The target was a fibronectin type-III domain-containing protein.

Target sequence: METQADVPDPPERPLVISYTSKAVNISWAPGVNSHNTPISQYVIYTRIDEDGPWNATKEIITPHNDTFYTVENLRPFTVYSFRVAAINALGRSKPSQASYYMVTLREIPEGKPTITAAHNTSASSIYLAWKPPSRDTIHGEFLGYRIGYRRREKADEEMKNIYIRDPGVDNHSIHNLDTFTQYLVSLQVFNPEGHGPASTVTVMTDEGCK

Starting binder sequence: RKIIAFFDKASSSKKLKLISSEEYERQAKRRGGGVALTPEQMEEQAAILKKKFPHYFSDDDDDDDDQ

In silico complex, binder last:
């Protein structure tokens, strides 16, 4: 028998019931005892990664006392977990146990490499060097790079592609090019969903033997 | 068996405790919202989490035959 009012008991552990690449829908049950004071709202805490701090993201106060909520504006291909607290007229409960970990869906990468060097190395070769984009813009498993090139003056010519399936590689030389010719060179990262935006440069091969 | 990974803070070692997809579905159904995750989604989630947290799984999963 309850003898006095108090903040609510903590809600039960929330469960993920659906997700996208940028949003997670969670549901929970209220705690066992409301202490004779109705719950008006909930607070949602979001943790990024397996061991991130619970206070690194802004808490969400729901506009209602429904026991479900869609947390939006999340990062793709990222590990999340959630806690929920209940609010009544007296205050905020302790938070629930954390939800089980989940991973948001992949997306095509948003980031692009930064080209740090691009110059001919002979009449028929071009050297390209770069730095990768921020890891959190890859939005999936970082598989490596695609280099595309074509002669600049031949706009109808299809790009030739070189795949580098090693994300640790940061330079490459393209060989067997036409002499004294401008090339359009592109560089993009890729994950299982596809290729990110390209960084592009134009580089001219050297003159041949004189 | 199909397995969903989660952290259980029952011990200081931070071992991930595995539950069956059937237990996860029972917990989801008790909330009245039903389970939205398909078995395929649960399997994909577990696979990605095992890659991200390999040291939390290897001790328990290698010997799981059952009960």
């Amino acid at each position: 028998m309850e003898t006095q009012a108090d903040v609510p008991d903590p809600p039960e552990r929330p469960l993920v019931i659906s997700y996208t690449s940028k949003a997670v829908n969670i549901s929970w049950a209220p705690g066992v005892n409301s202490h004779n004071t109705p719950i008006s709202q909930y607070v949602i805490y979001t943790r990024i990664d397996e061991d991130g701090p619970w206070n690194a993201t802004k808490e969400i106060i729901t506009p209602h006392n429904d026991t479900f909520y869609t947390v939006e504006n999340l990062r793709p291909f990222t590990v999340y977990s959630f806690r929920v607290a209940a609010i009544n007229a007296l205050g905020r409960s302790k938070p629930s146990q954390a939800s089980y970990y989940m991973v948001t869906l992949r997306e095509i990468p948003e980031g692009k490499p930064t080209i740090t060097a691009a110059h001919n190395t002979s009449a028929s070769s071009i050297y390209l060097a770069w730095k990768p984009p921020s890891r959190d813009t890859i939005h999936g498993e970082f598989l490596g790079y695609r280099i595309g090139y074509r002669r600049r003056e031949k706009a109808d010519e299809e790009m030739k592609n070189i795949y580098i399936r090693d994300p640790g590689v940061d330079n490459h030389s393209i060989h067997n090019l036409d002499t004294f010719t401008q090339y359009l060179v592109s560089l993009q990262v890729f994950n299982p969903e596809g290729h990110g935006p390209a960084s592009t440069v134009t580089v001219m091969t050297d003159e041949g033997c004189k | 068996r199909k397995i969903i990974a989660f952290f259980d803070k029952a011990s200081s070692s931070k071992k991930l405790k595995l539950i069956s997809s059937e237990e996860y579905e029972r917990q989801a159904k008790r909330r009245g919202g039903g389970v939205a995750l398909t078995p395929e989604q649960m399997e994909e989630q577990a696979a990605i989490l095992k890659k991200k947290f390999p040291h939390y799984f290897s001790d328990d999963d290698d010997d799981d035959d059952d009960q």

All structures and binding outcomes described here were computationally predicted rather than measured.

## Variant 1: A36P

If A36P were made, binding would probably be untouched. The binder's A36, in a loop, had rested against target I17, whereas proline made no consistent contact. The alanine contact apparently contributed little, and the starting design remained the running best.

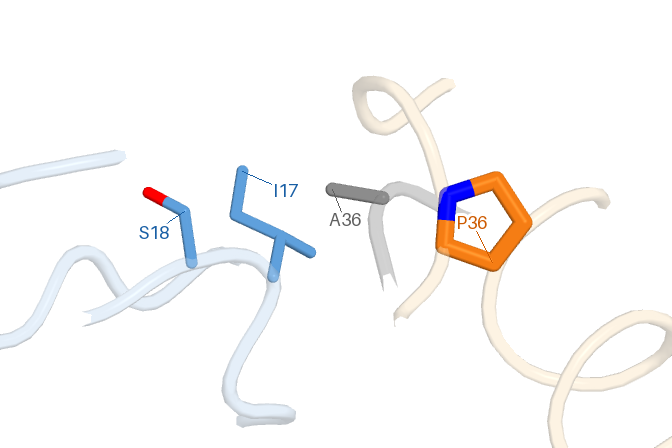
A36P is shown near target I17 and S18, with the old side chain gray, the new one orange and target residues blue. Dashes in these pictures mark polar contacts in a single prediction; the text counts only contacts that most of the models share.

## Variant 2: Q45M+I48V

In terms of predicted binding, Q45M+I48V was a step backward from the running best. In the binder's second helix, Q45 had hydrogen-bonded to target Y19 and the backbone of V103, while I48 had packed against target F77 and V103. The variant could not be placed confidently on the target. Methionine lacks glutamine's amide and valine is shorter than isoleucine, so either mutation could have been responsible.

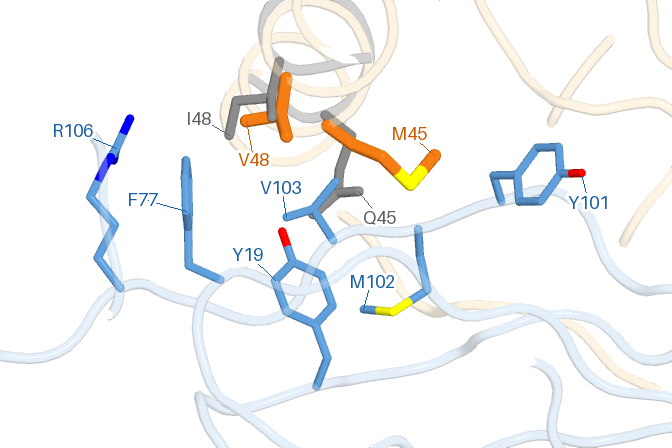
Q45M+I48V is overlaid on the earlier design's pose, near target Y19, F77 and V103.

## Variant 3: R31K+L37I

The binder with R31K+L37I was expected to bind about as avidly as the running best. In its first helix, K31 kept arginine's packing against target L15 and W28, reached A29, and traded a hydrogen bond to the R13 backbone for a salt bridge with E12. In the binder's loop, I37 added target V16 to leucine's contacts with I17 and Y19, and neighboring A36 gained a backbone hydrogen bond with target I17. These additions brought no clear benefit, and the pair was not kept.

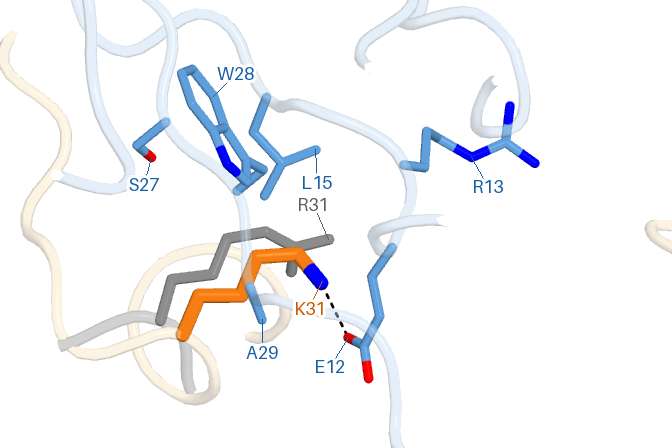
R31K is shown with target E12, R13, L15, W28 and A29.

## Variant 4: Y24T+L49H

Making Y24T+L49H would probably compromise binding. Y24, in the binder's first helix, had lain against target L15 and hydrogen-bonded to the V16 backbone. L49, in the second helix, had touched target V79, Y101 and V103. No reliable arrangement of the complex emerged. Threonine may have been too short to replace tyrosine, or histidine too polar for a hydrophobic patch.

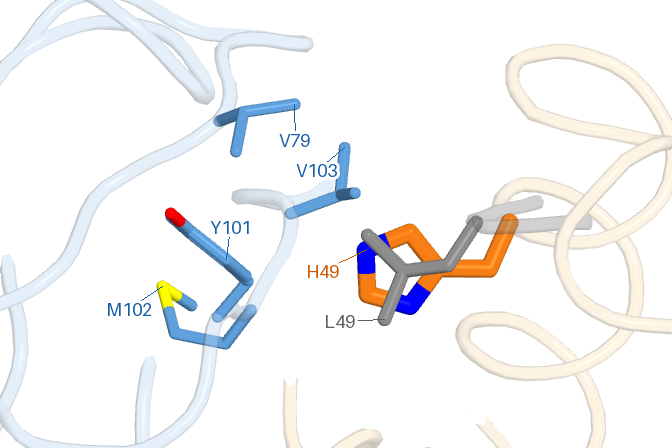
L49H is shown with target V79, Y101 and V103.

## Variant 5: Y24H+L37A

Y24H+L37A was a setback for modelled binding, and the binder's position became uncertain. Histidine has less reach than the tyrosine that had met target L15 and V16, and alanine removes most of the loop side chain that had covered target I17 and Y19. Both substitutions of binder Y24 came with another mutation, so its importance was only suggested.

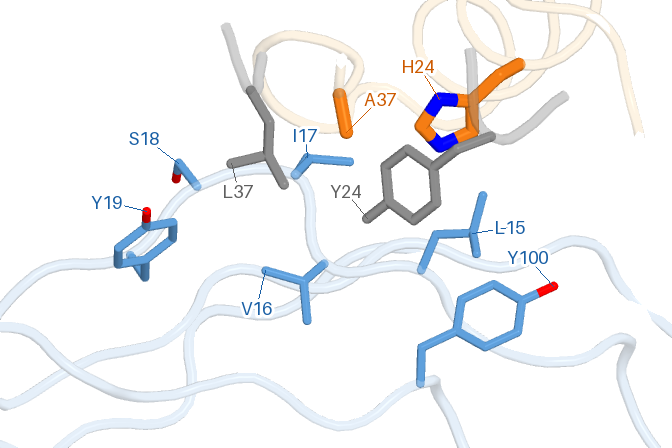
Y24H+L37A is overlaid on the earlier design's pose, near target L15, V16, I17 and Y19.

## Variant 6: Q27Y

The binder with Q27Y was predicted to bind less avidly than the running best. Q27, in its first helix, had hydrogen-bonded to target Y100, and the variant had no dependable placement. Tyrosine can form hydrogen bonds too, but its rigid ring probably could not put a polar group where the slim, flexible glutamine had.

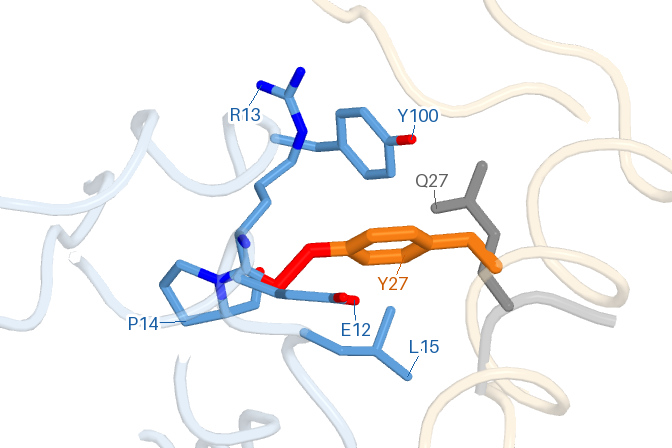
Q27Y is shown with target R13, L15 and Y100.

## Variant 7: Q45M

If Q45M were made alone, binding would probably suffer. The complex again could not be modelled with confidence, so this mutation was enough to account for the Q45M+I48V result, leaving the effect of I48V unknown. Methionine might imitate glutamine's packing against target Y19, M102 and V103, but not its amide hydrogen bonds. That polar attachment was the likely loss.

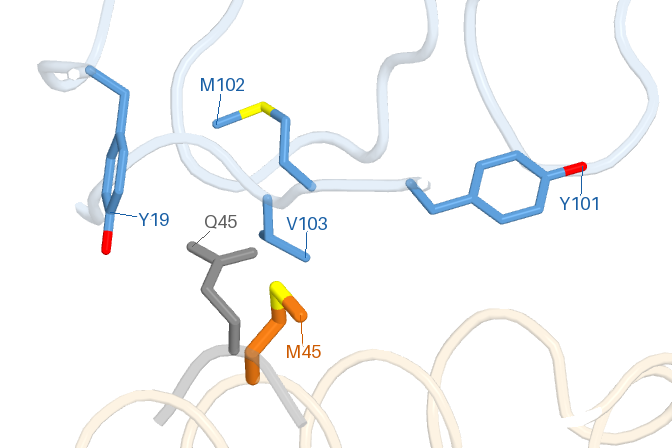
Q45M is overlaid on the earlier design's pose, near target Y19, M102 and V103.

## Variant 8: I48L

In terms of predicted binding, I48L was a large improvement over the running best. Leucine touched the same target residues as isoleucine, F77 and V103. Elsewhere, binder K14 gained a salt bridge with target D51, binder E44 gained packing and a hydrogen bond with target Y19, and binder Q45 stopped packing against target V103.

Leucine branches farther from the backbone and generally suits helices better, so it may have let the second helix settle more comfortably, although the contacts did not fully explain so large an effect. I48L was carried forward.

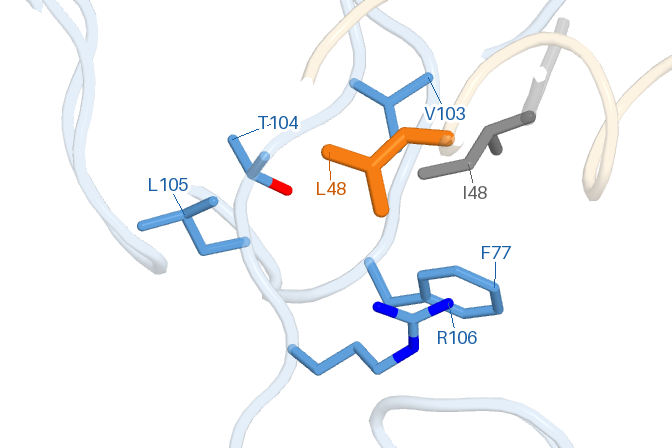
I48L is shown with target F77, V103, L105 and R106.

## Variant 9: F7M

The binder with F7M was expected to bind about as avidly as the new running best. F7, in its first strand, had touched target E50 and Y101, while methionine retained only E50. An aromatic ring seemed dispensable here, but the mutation offered no advantage and was set aside.

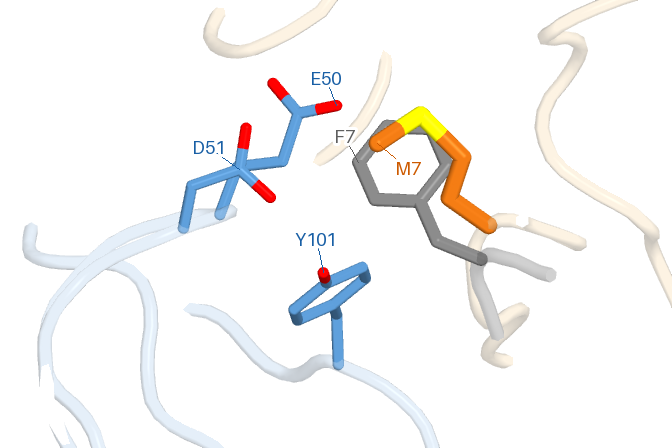
F7M is shown with target E50, D51 and Y101.

## Variant 10: A36P+L37M

Introducing A36P+L37M would probably leave binding unchanged. In the binder's loop, proline grazed target I17 where alanine now had no lasting contact. Methionine preserved leucine's packing against target V16, I17 and Y19 and added a backbone hydrogen bond with I17. This target strand seemed to accept differently shaped hydrophobic side chains. Neither mutation was kept.

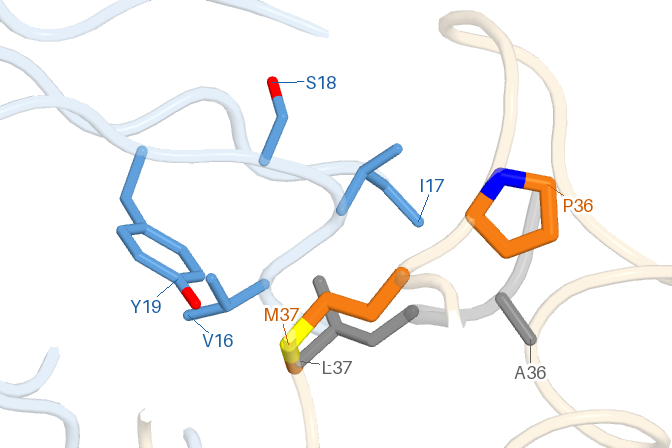
A36P+L37M is shown with target V16, I17 and Y19.

## Variant 11: Q27W+Q41Y

For computed binding, Q27W+Q41Y was a large step backward. Binder Q27 had packed against and hydrogen-bonded to target Y100. Q41, in the binder's second helix, had leaned on target Y19 and hydrogen-bonded to it through its own backbone. The variant yielded no trustworthy complex. Crowding by the aromatic rings would fit the Q27Y result, but the damage could not be divided between the mutations.

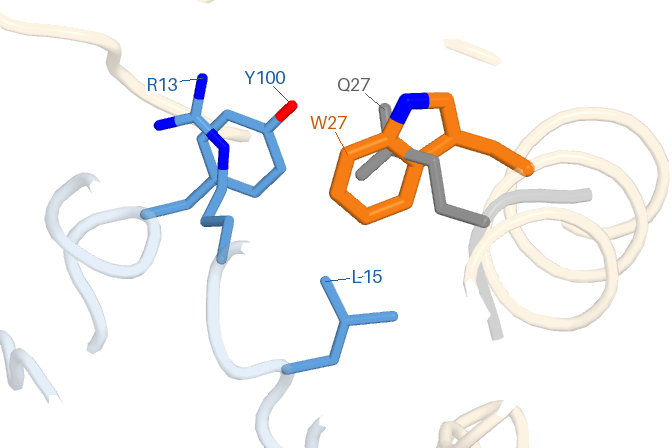
Q27W is shown with target R13, L15 and Y100.

## Variant 12: D8V

With D8V, the binder was predicted to hold the target about as avidly as the running best. D8, in its first strand, had made no persistent contact, and valine only brushed target Y101. The new hydrophobic side chain probably buried too little surface to matter, and it was not retained.

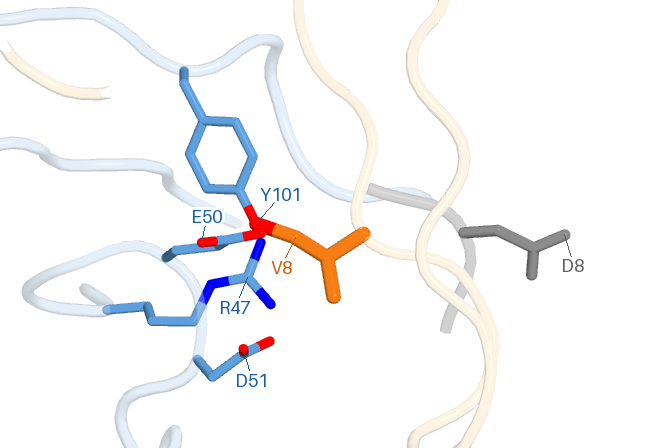
D8V is shown near target E50, D51 and Y101, with the old binder overlaid on the new pose.

## Variant 13: K52R

If K52R were made, binding would probably be compromised. In the binder's second helix, arginine kept lysine's hydrogen bond to the target F77 backbone and its packing against F77, V79 and V103, and added a salt bridge with target D49. However, binder L37, L49 and K51 lost their respective contacts with target V16, Y101 and E141. Accommodating the larger charged group may have shifted the binder, costing more than the new bridge supplied.

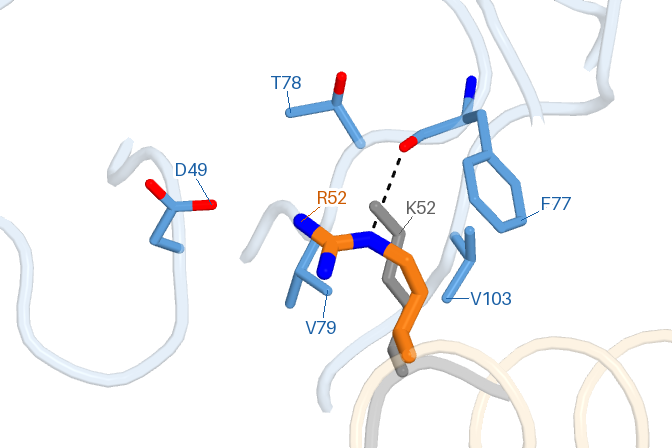
K52R is shown with target D49, F77, V79 and V103.

## Variant 14: K51A

In terms of predicted binding, K51A was neither a gain nor a loss. This position in the binder's second helix exchanged a salt bridge with target E141 for packing against target F77, and the bridge from binder K14 to target D51 also disappeared. Surface salt bridges compete with water, so these may have been worth little, or the new packing may have compensated. The running best stayed unchanged.

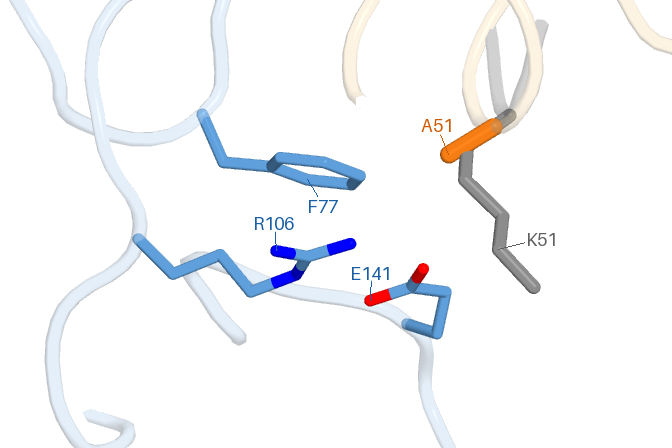
K51A is shown with target F77, R106 and E141.

## Variant 15: F7L+A28V

The binder with F7L+A28V was expected to bind more avidly than the running best. Its L7 gave up phenylalanine's contact with target E50 but stayed against Y101 and formed a backbone-to-backbone hydrogen bond with it. In the binder's first helix, V28 packed against target L15, which alanine had scarcely reached.

Binder V35 also met target I17, and binder R31 hydrogen-bonded to target S27 while releasing E12 and R13. Binder K14 lost its bridge to target D51. Closer strand pairing and fuller hydrophobic packing were both plausible causes, and neither mutation was tested alone. Both were carried forward with I48L.

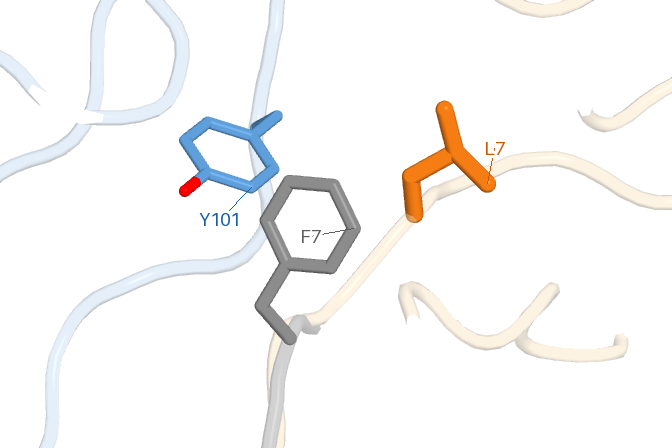
F7L is shown beside target Y101, with the old binder overlaid on the new pose.

## Variant 16: K51I+K52F

Adding K51I+K52F would probably improve binding. Binder I51 traded lysine's salt bridge with target E141 for packing against F77. Binder F52 lost the hydrogen bond to the target F77 backbone but still covered F77, V79 and V103. Farther away, binder L7 and Q27 stopped packing against target Y101 and Y100, respectively.

Nonpolar side chains plausibly suited this hydrophobic patch because they could cover it without drawing a charge away from water. Their separate contributions were unresolved, and both joined the running best.

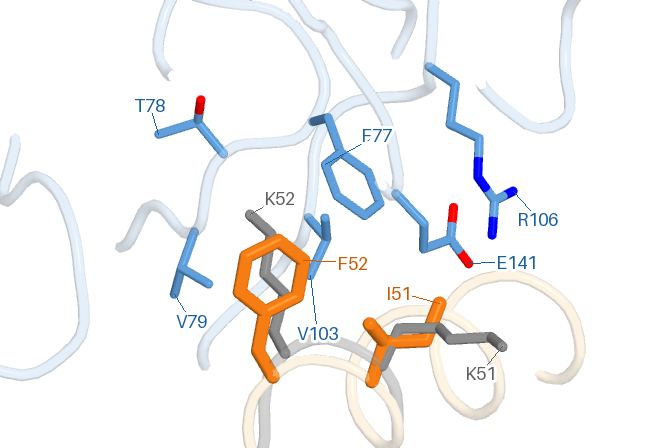
K51I+K52F is shown with target F77, V79, V103 and E141.

## Variant 17: L37V+F53Y

For modelled binding, L37V+F53Y was roughly level with the running best. Binder V37 still touched target V16, I17 and Y19 and added a backbone hydrogen bond with I17. Y53, in the loop after the binder's second helix, kept phenylalanine's contacts with target E50 and V79. New packing by binder F6 and L7 may have offset the loss of binder Y24's contact with target L15 and binder Q27's hydrogen bond to target Y100. The pair was not adopted.

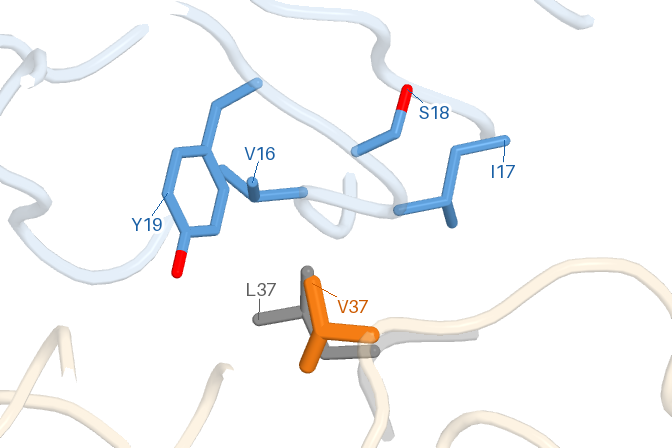
L37V is shown with target V16, I17 and Y19.

## Variant 18: R31H+A36P

The binder with R31H+A36P was predicted to bind less avidly than the running best. Histidine retained arginine's hydrogen bonds to target S27 and extended its packing from L15 and W28 to S27 and A29. Proline lost alanine's faint contact with target I17, while binder V35 and L37 parted from target I17 and V16, respectively. Loosening this loop may have outweighed packing gained elsewhere, but A36P had been tolerated in earlier designs and could not be singled out.

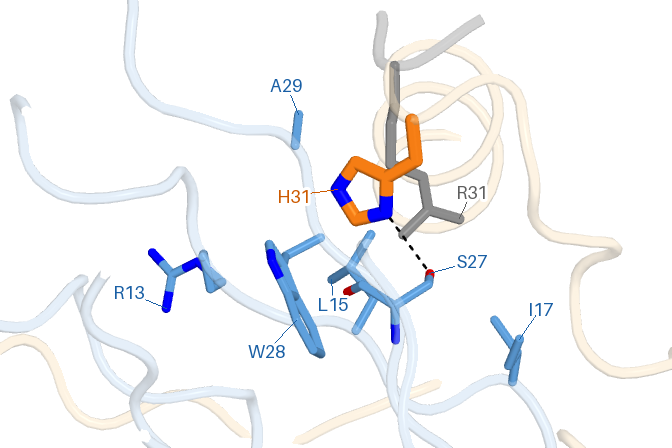
R31H is shown with target L15, S27, W28 and A29.

## The final design

The overall best was variant 16, carrying F7L+A28V+I48L+K51I+K52F. It had a confidently modelled interface and was predicted to bind far better than the starting design.

Final binder sequence: RKIIAFLDKASSSKKLKLISSEEYERQVKRRGGGVALTPEQMEEQAALLKIFFPHYFSDDDDDDDDQ

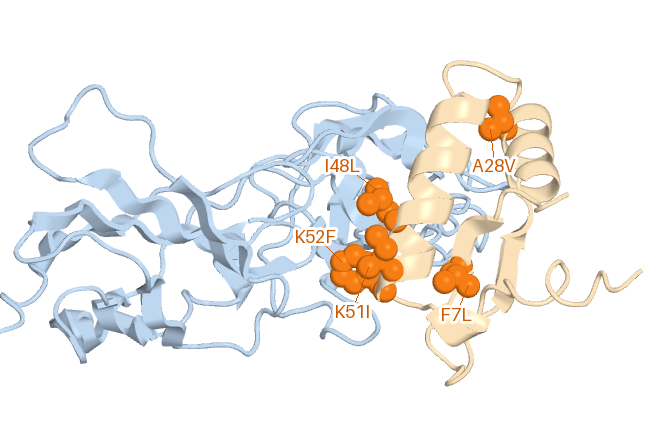
The final complex is shown with the target pale blue, the binder pale orange and the side chains that differ from the start as orange spheres.

## What this target wants

The predictions favored hydrophobic coverage of target F77, V79, Y101 and V103 by the binder's second helix. Leucine at binder position 48 gave the clearest gain, beside the original L49 and the jointly introduced I51 and F52. They also favored glutamine at binder positions 27 and 45, hydrogen-bonding to target Y100 and the V103 backbone, respectively, and the pairing of binder L7 with V28.

Along the target strand from L15 to Y19, the favored binder kept Y24, Q41 and E44, with a hydrophobic residue at position 37, where variants with leucine, isoleucine, methionine or valine fared similarly. Binder R31 covered target L15 and W28.

The predictions argued against an aromatic ring at binder position 27, methionine at 45 and arginine at 52. Shrinking Y24, and the mutations L37A, Q41Y, L49H and R31H, were suspect only from paired changes. Overall, they favored well-fitted hydrophobic packing and preserved glutamine hydrogen bonds over additional salt bridges.